# Editing a nanobody against Streptomyces Immunity protein 8

A glutamate on a loop between a strand and a helix stands out at this site on Streptomyces Immunity protein 8: three residues of the starting nanobody touch it at once. Around it, acidic side chains mix with hydrophobic ones.

Target: MILPLTHERAELVEVVRIGDPAGQLGSRGLSGEVVEVWVEDEAREALGLAAELPDSAKYRCFLPGWGIRAYDIDDPGPDPLFEVAFCFQCNGARIWGRDVPEELRRQDFDAQSPAGRELLRRFRACVAS

Starting nanobody: QVQLVESGGGVVQAGGSLRLSCAASGSNFIIYLMAWYRQAPGNVRRLVAAIKSGSGSTNYEDSVRGRFTISRDNAENTVSLQMNSLKPEDTAIYYCNVNAYNLEARRRENSWGQGTQVTVSS

Predicted complex (target, then binder):
Amino acid sequence: MILPLTHERAELVEVVRIGDPAGQLGSRGLSGEVVEVWVEDEAREALGLAAELPDSAKYRCFLPGWGIRAYDIDDPGPDPLFEVAFCFQCNGARIWGRDVPEELRRQDFDAQSPAGRELLRRFRACVAS
Amino acid sequence: QVQLVESGGGVVQAGGSLRLSCAASGSNFIIYLMAWYRQAPGNVRRLVAAIKSGSGSTNYEDSVRGRFTISRDNAENTVSLQMNSLKPEDTAIYYCNVNAYNLEARRRENSWGQGTQVTVSS
Repeated sequence: MILPLTHERAELVEVVRIGDPAGQLGSRGLSGEVVEVWVEDEAREALGLAAELPDSAKYRCFLPGWGIRAYDIDDPGPDPLFEVAFCFQCNGARIWGRDVPEELRRQDFDAQSPAGRELLRRFRACVAS
Repeated sequence: QVQLVESGGGVVQAGGSLRLSCAASGSNFIIYLMAWYRQAPGNVRRLVAAIKSGSGSTNYEDSVRGRFTISRDNAENTVSLQMNSLKPEDTAIYYCNVNAYNLEARRRENSWGQGTQVTVSS
């Protein structure tokens, strides 16, 4: 999966649980509840996993359960560098951000790859007992 | 809200040493960056040193490099600034600064201490 170049500056990542997956299809941005924050190495590792996601044929659905908002900790502004919604069921992703190129905004990924399985494990750990 | 308590300021002779401390307290926060700033009379507040809460990576203003050491206590949310070889030019109000994610409000927050006076006499 190709992340925006700004991901190299990201050191804080909000982890978002998407309560209304169907509502994301036409959305102008990621919505849902922040359930965890990853900082520094944990943020970079998660973005590294996302960047390592292999391309895949996607299914026709888009029902994302998880998302991220990535921030530069040196930028005090309220806006994230970018936002991602992941559909691990559908092998589909959406990316939002002011400087995100159009060609990056809709991508497919292999949710069953080692990187996909590990990223989902980390998401689920944020809400698991 | 993160609550900040600063201590350790005072008056010292040139060439002397001081140690500043700042304790951060509160609930529902993830602190990711702690720093010291200073403001001399008639000047803007400027960064002196910063430390990342996870990695412990540090950043120093050039004029204090090799003389000042920022550190964080592993058991406490406390940041310290060890100031050695003090010069009259180091005279300023020193401010603790904490950047944290507020889990309740779900936003990044920047908190400042009250400031502590450091005066270096010749």

Every structure and binding change here is computed rather than measured. Numbering runs sequentially along each chain, not by an antibody scheme.

That glutamate is the target's Glu40, met by the binder's Lys52, Gly54 and Ser55 in CDR2. The binder also contributes Tyr32 from CDR1 and Tyr101, Arg106 and Arg108 from CDR3. Each trial edits the parent sequence, meaning the best nanobody so far, and is compared with it.

## Trial 1: Positions 55 and 108

Tyrosine in place of Ser55, with lysine in place of Arg108, is predicted to be neutral. The pose changes. Position 55 trades hydrogen bonds to target Glu40 for contacts with Glu42 and Arg122. Arg108 lies against target Leu12 and Tyr71 and hydrogen-bonds to the backbone of Asp75 and Gly77, whereas lysine rests on Ile73. The parent sequence stays.

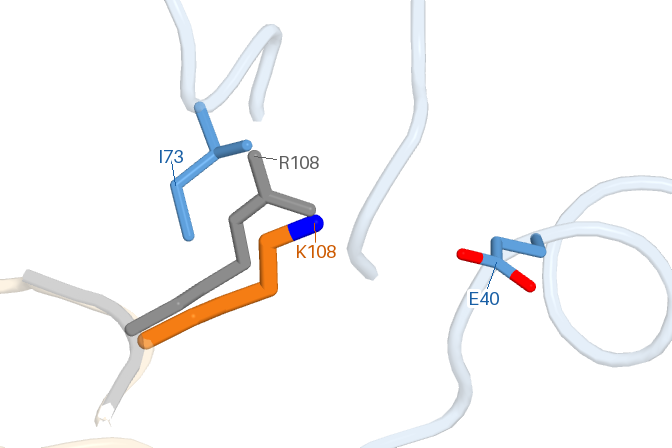
Lysine (orange) in place of Arg108 (gray), with target Glu40 and Ile73 (blue) and the old binder laid onto the new pose. Here and below, any dashes link polar atoms that lie close in one sampled model; a bond that most other predictions lack is treated as absent in the text.

## Trial 2: Position 52

Arginine in place of Lys52 is predicted to weaken binding. The lysine forms a salt bridge with target Glu11 and touches Glu40 and Ile73. Arginine keeps the charge, yet the variant cannot be placed reliably, so its bulkier tip may fit poorly in this parent sequence.

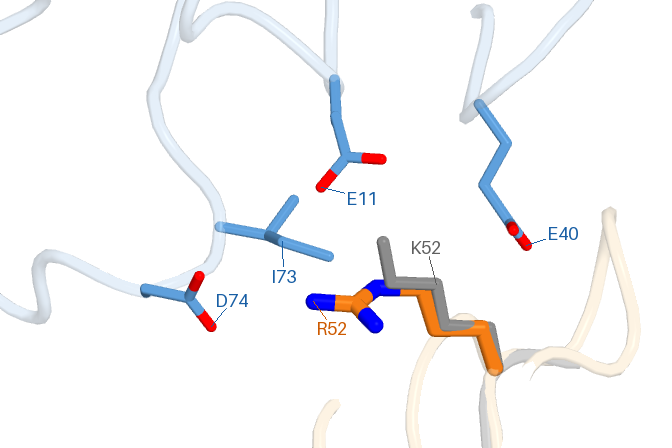
Arginine in place of Lys52, overlaid on the earlier pose, with target Glu11, Glu40, Ile73 and Asp74.

## Trial 3: Position 32

With tryptophan in place of Tyr32, predicted affinity is much lower. Tyrosine sits against the target's hydrophobic Leu12 and Ile73. No dependable pose emerges for tryptophan, whose double ring may be too large there.

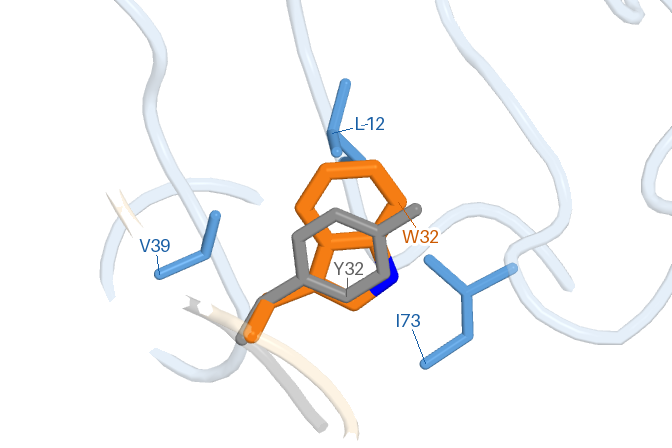
Tryptophan in place of Tyr32, with target Leu12, Val39 and Ile73.

## Trial 4: Position 32

Valine in place of Tyr32 is predicted to diminish binding. The pose is uncertain, but valine may be too short to span target Leu12 and Ile73. With both a larger and a smaller residue losing, fit seems to matter beyond hydrophobicity.

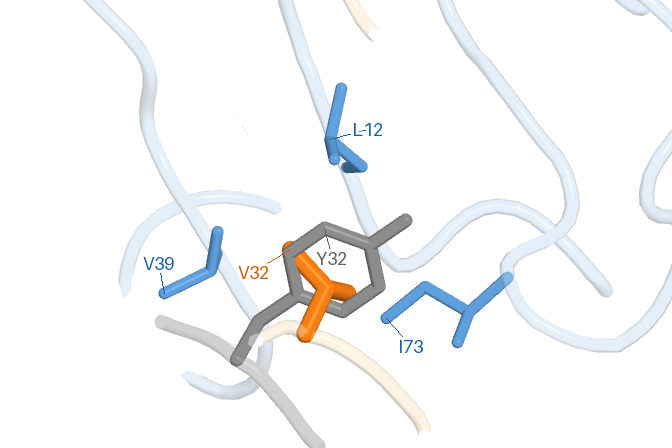
Valine in place of Tyr32, with target Leu12, Val39 and Ile73.

## Trial 5: Position 101

Lysine in place of Tyr101 is predicted to be strongly deleterious. Tyrosine hydrogen-bonds to target Glu14 while covering Val34 and Val37. Lysine could in principle pair with the glutamate, but the variant finds no convincing pose, perhaps for want of the ring.

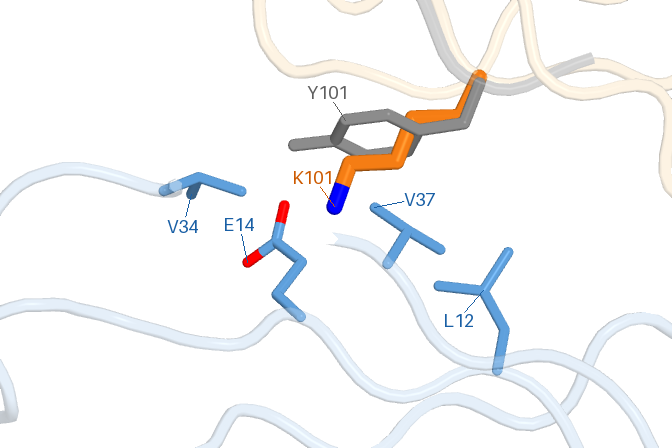
Lysine in place of Tyr101, overlaid on the earlier pose, with target Leu12, Glu14, Val34 and Val37.

## Trial 6: Position 52

With serine in place of Lys52, the nanobody is predicted to bind far more weakly. Its placement is unresolved, but a short, neutral side chain cannot make the salt bridge to target Glu11, which probably contributes to the loss.

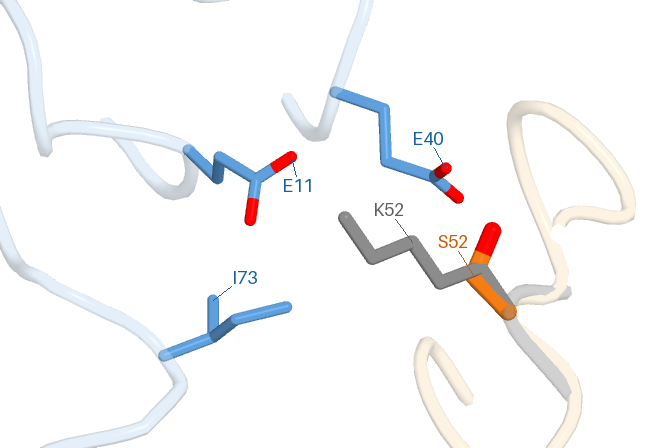
Serine in place of Lys52, overlaid on the earlier pose, with target Glu11, Glu40 and Ile73.

## Trial 7: Position 101

Leucine in place of Tyr101 is predicted to weaken binding sharply. Leucine could suit the target's valines, but it has neither a flat ring nor a hydroxyl for Glu14, and no reliable pose results. Together with the lysine result, this suggests tyrosine serves the polar and hydrophobic neighbors at once.

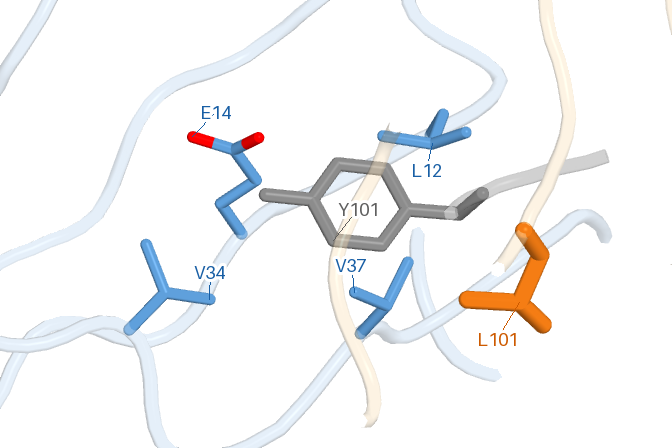
Leucine in place of Tyr101, with target Leu12, Glu14, Val34 and Val37.

## Trial 8: Position 30

Proline in place of Ile30 is predicted to be deleterious. Isoleucine only grazes target Val37, so lost contact explains little, and the variant's pose is uncertain. Proline may restrict the CDR1 backbone unfavorably. The starting nanobody is still the parent sequence.

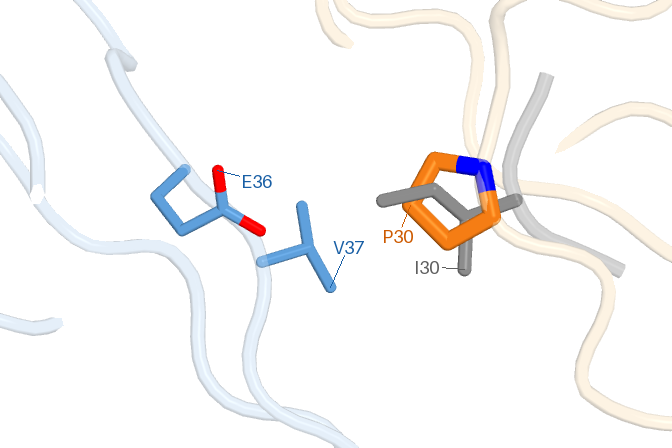
Proline in place of Ile30, with target Glu36 and Val37.

## Trial 9: Position 54

Arginine in place of Gly54 is predicted to strengthen binding. The backbone hydrogen bond to target Glu40 survives, and the new side chain lies along Val39 and Glu40. Added packing and a positive charge near an acidic stretch probably both help. Arg54 joins the parent sequence.

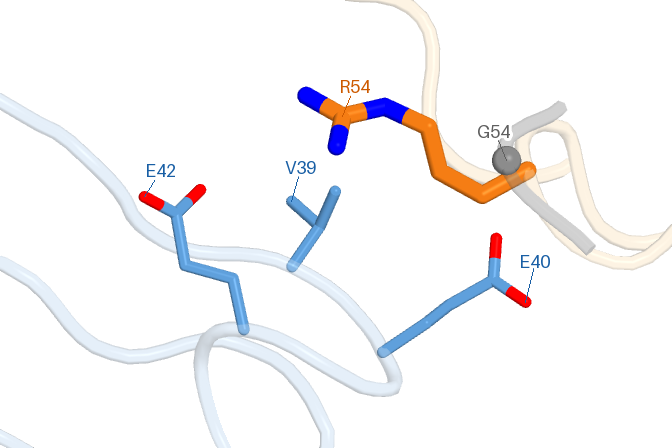
Arginine in place of Gly54, with target Val39, Glu40 and Glu42.

## Trial 10: Position 52

Arginine in place of Lys52, now alongside Arg54, is predicted to boost binding. It keeps the salt bridge to target Glu11 and the contacts with Glu40 and Ile73, and adds a bridge to Asp74. The same edit loses in trial 2, and only Arg54 differs, perhaps steadying the loop so that the larger side chain fits. Arg52 is carried forward.

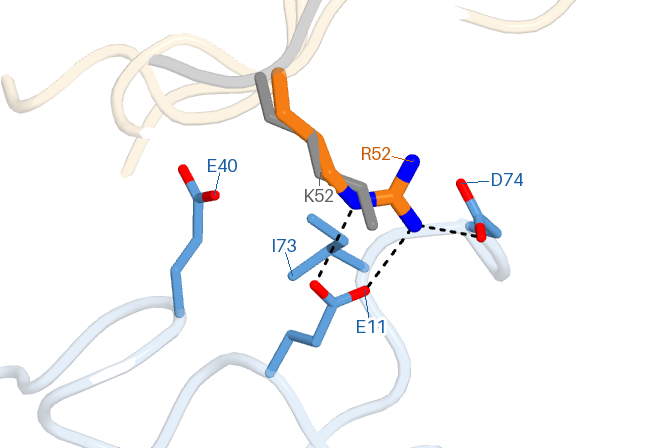
Arginine in place of Lys52, with target Glu11, Glu40, Ile73 and Asp74.

## Trial 11: Positions 103 and 106

With phenylalanine in place of Leu103 and proline in place of Arg106, predicted affinity is higher. Leucine has no consistent target contact, whereas the ring reaches target Glu36 and Val37. Position 106 touches target Val34 before and after. The gain could reflect new packing, a stiffer CDR3 or both, and the two edits are kept.

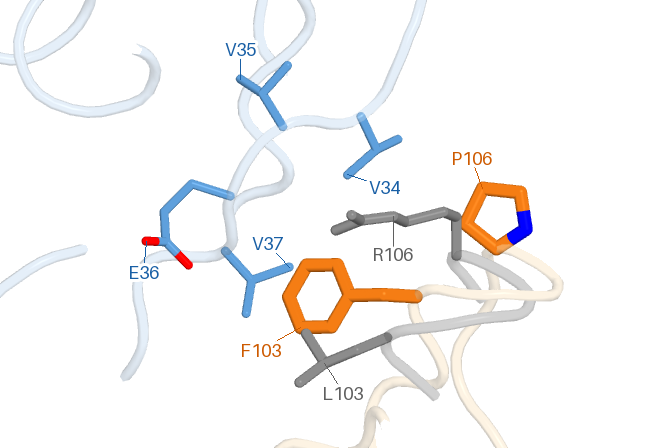
Phenylalanine in place of Leu103 and proline in place of Arg106, with target Val34, Val35, Glu36 and Val37.

## Trial 12: Positions 101 and 108

Threonine in place of both Tyr101 and Arg108 is predicted to diminish binding greatly. There is no trustworthy pose. Threonine is probably too short to replace either tyrosine on target Glu14, Val34 and Val37 or arginine on Leu12 and Tyr71, though the two costs cannot be separated. Neither edit is kept.

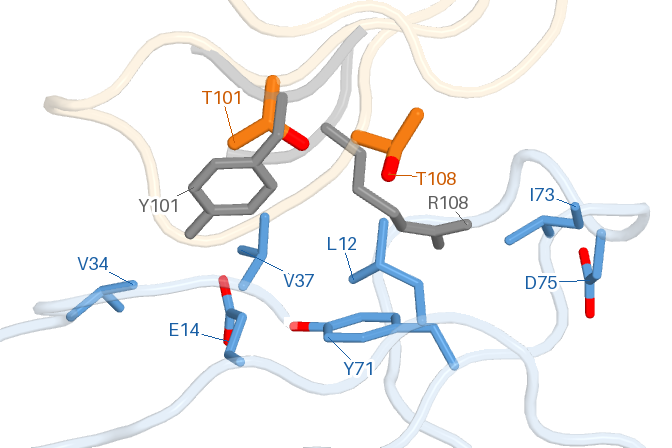
Threonines in place of Tyr101 and Arg108, overlaid on the earlier pose, with target residues including Leu12, Glu14, Val34 and Tyr71.

## Trial 13: Positions 55 and 103

With lysine in place of Ser55 and tyrosine in place of Phe103, the nanobody is predicted to bind much more weakly. Lysine gains a salt bridge to target Asp41 but loses serine's side-chain hydrogen bond to Glu40, keeping the backbone one. Tyrosine retains target Val37 and loses Glu36. Either edit could be responsible, and both are dropped despite the new salt bridge.

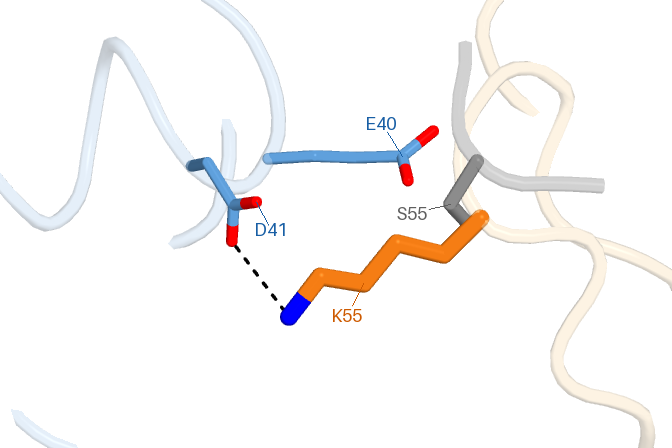
Lysine in place of Ser55, with target Glu40 and Asp41.

## Trial 14: Position 108

Methionine in place of Arg108 is predicted to weaken binding. It preserves packing against target Leu12 and Tyr71 and adds Pro76, while binder Ile30 and Phe103 gain contact with target Val37 and Val34, respectively. That apparently does not repay the loss of arginine's hydrogen bonds to the target backbone at Asp72, Asp75 and Gly77. The parent sequence is unchanged.

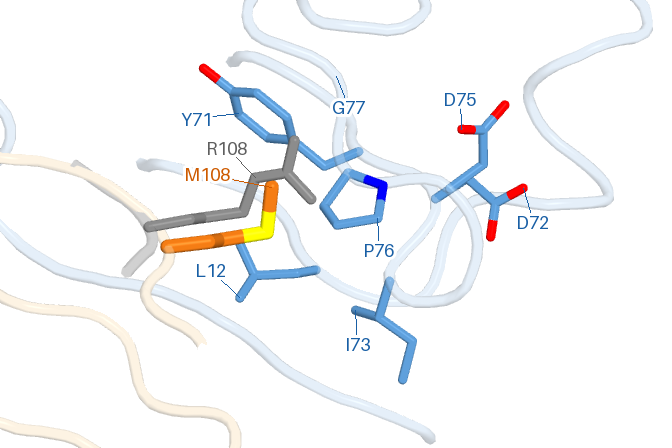
Methionine in place of Arg108, with target residues including Leu12, Tyr71, Asp72, Asp75, Pro76 and Gly77.

## Trial 15: Position 52

Aspartate in place of Arg52 is predicted to be highly deleterious. Arginine bridges target Glu11 and Asp74, so the edit would put a negative charge between two others. Repulsion is the likely cause, although the variant has no reliable pose. Arg52 stays.

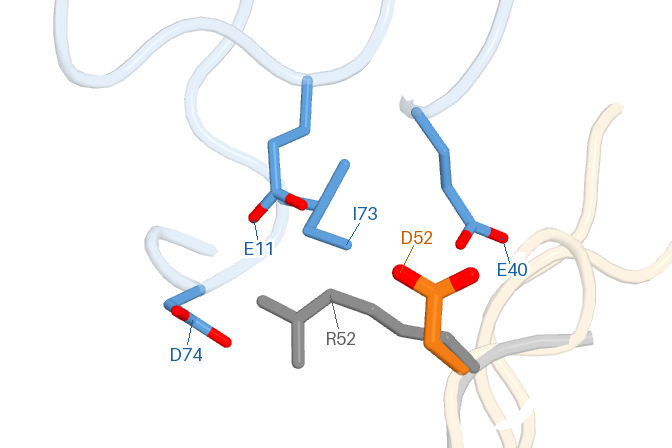
Aspartate in place of Arg52, overlaid on the earlier pose, with target Glu11, Glu40, Ile73 and Asp74.

## Trial 16: Positions 30 and 108

With lysine in place of Ile30 and phenylalanine in place of Arg108, the nanobody is predicted to bind more tightly. Where isoleucine only brushes the target, lysine makes a salt bridge with Glu36 and a hydrogen bond to the Val37 backbone. Phenylalanine gives up arginine's hydrogen bonds but covers target Leu12, Glu14, Tyr71 and Pro76.

Elsewhere, binder Tyr32 gains target Val39 and binder Arg54 bridges to target Asp41, while binder Arg52 and Pro106 lose target Asp74 and Val34, respectively. Neither edit can be credited alone, and both are kept.

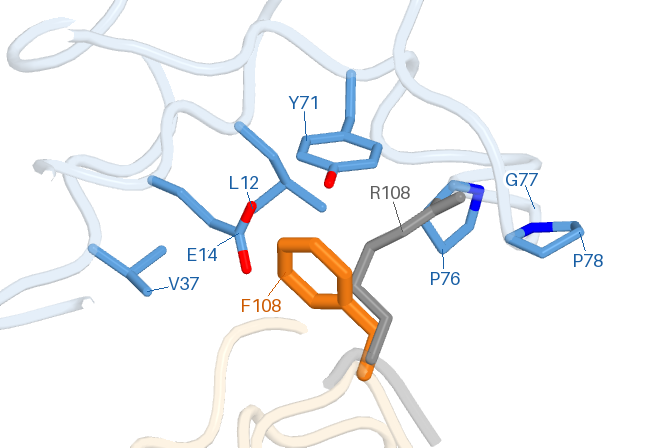
Phenylalanine in place of Arg108, with target residues including Leu12, Glu14, Tyr71 and Pro76.

## What this target wants from a binder

The best design comes from trial 16 and is predicted to bind far more tightly than the start. It carries Lys30, Arg52, Arg54, Phe103, Pro106 and Phe108.

Final nanobody: QVQLVESGGGVVQAGGSLRLSCAASGSNFKIYLMAWYRQAPGNVRRLVAAIRSRSGSTNYEDSVRGRFTISRDNAENTVSLQMNSLKPEDTAIYYCNVNAYNFEAPRFENSWGQGTQVTVSS

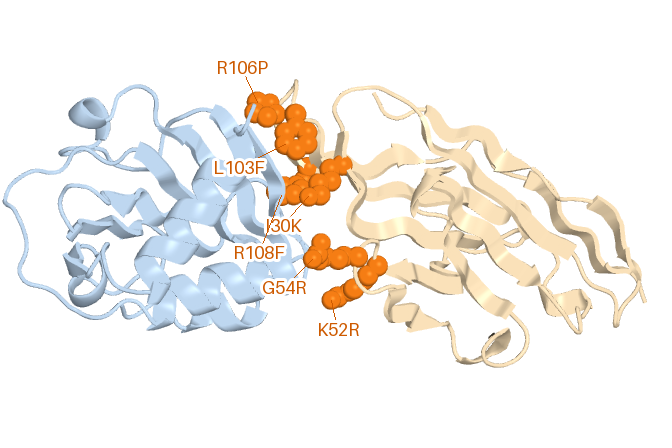
The final complex, with the target pale blue, the binder pale orange and side chains that differ from the start as orange spheres.

The predictions favor long, positive side chains facing the target's acids: binder Lys30 at Glu36, Arg52 at Glu11, and Arg54 at Asp41 and Glu42. Arginine at 52 is preferred only with Arg54 present, and it ends up near the like charge of target Arg44. Binder Ser55 supplies a small hydrogen-bonding partner for target Glu40.

On the hydrophobic surface, they favor aromatic rings. Binder Tyr32 covers target Leu12, Val39 and Ile73, and binder Tyr101 combines packing on the valines with a hydrogen bond to target Glu14. The binder's Phe103 and Phe108 extend that cover, though each is supported only as half of a pair.

They disfavor serine or aspartate at binder position 52, resizing Tyr32, removing the ring at 101, proline at 30, methionine at 108, and Lys55 combined with Tyr103.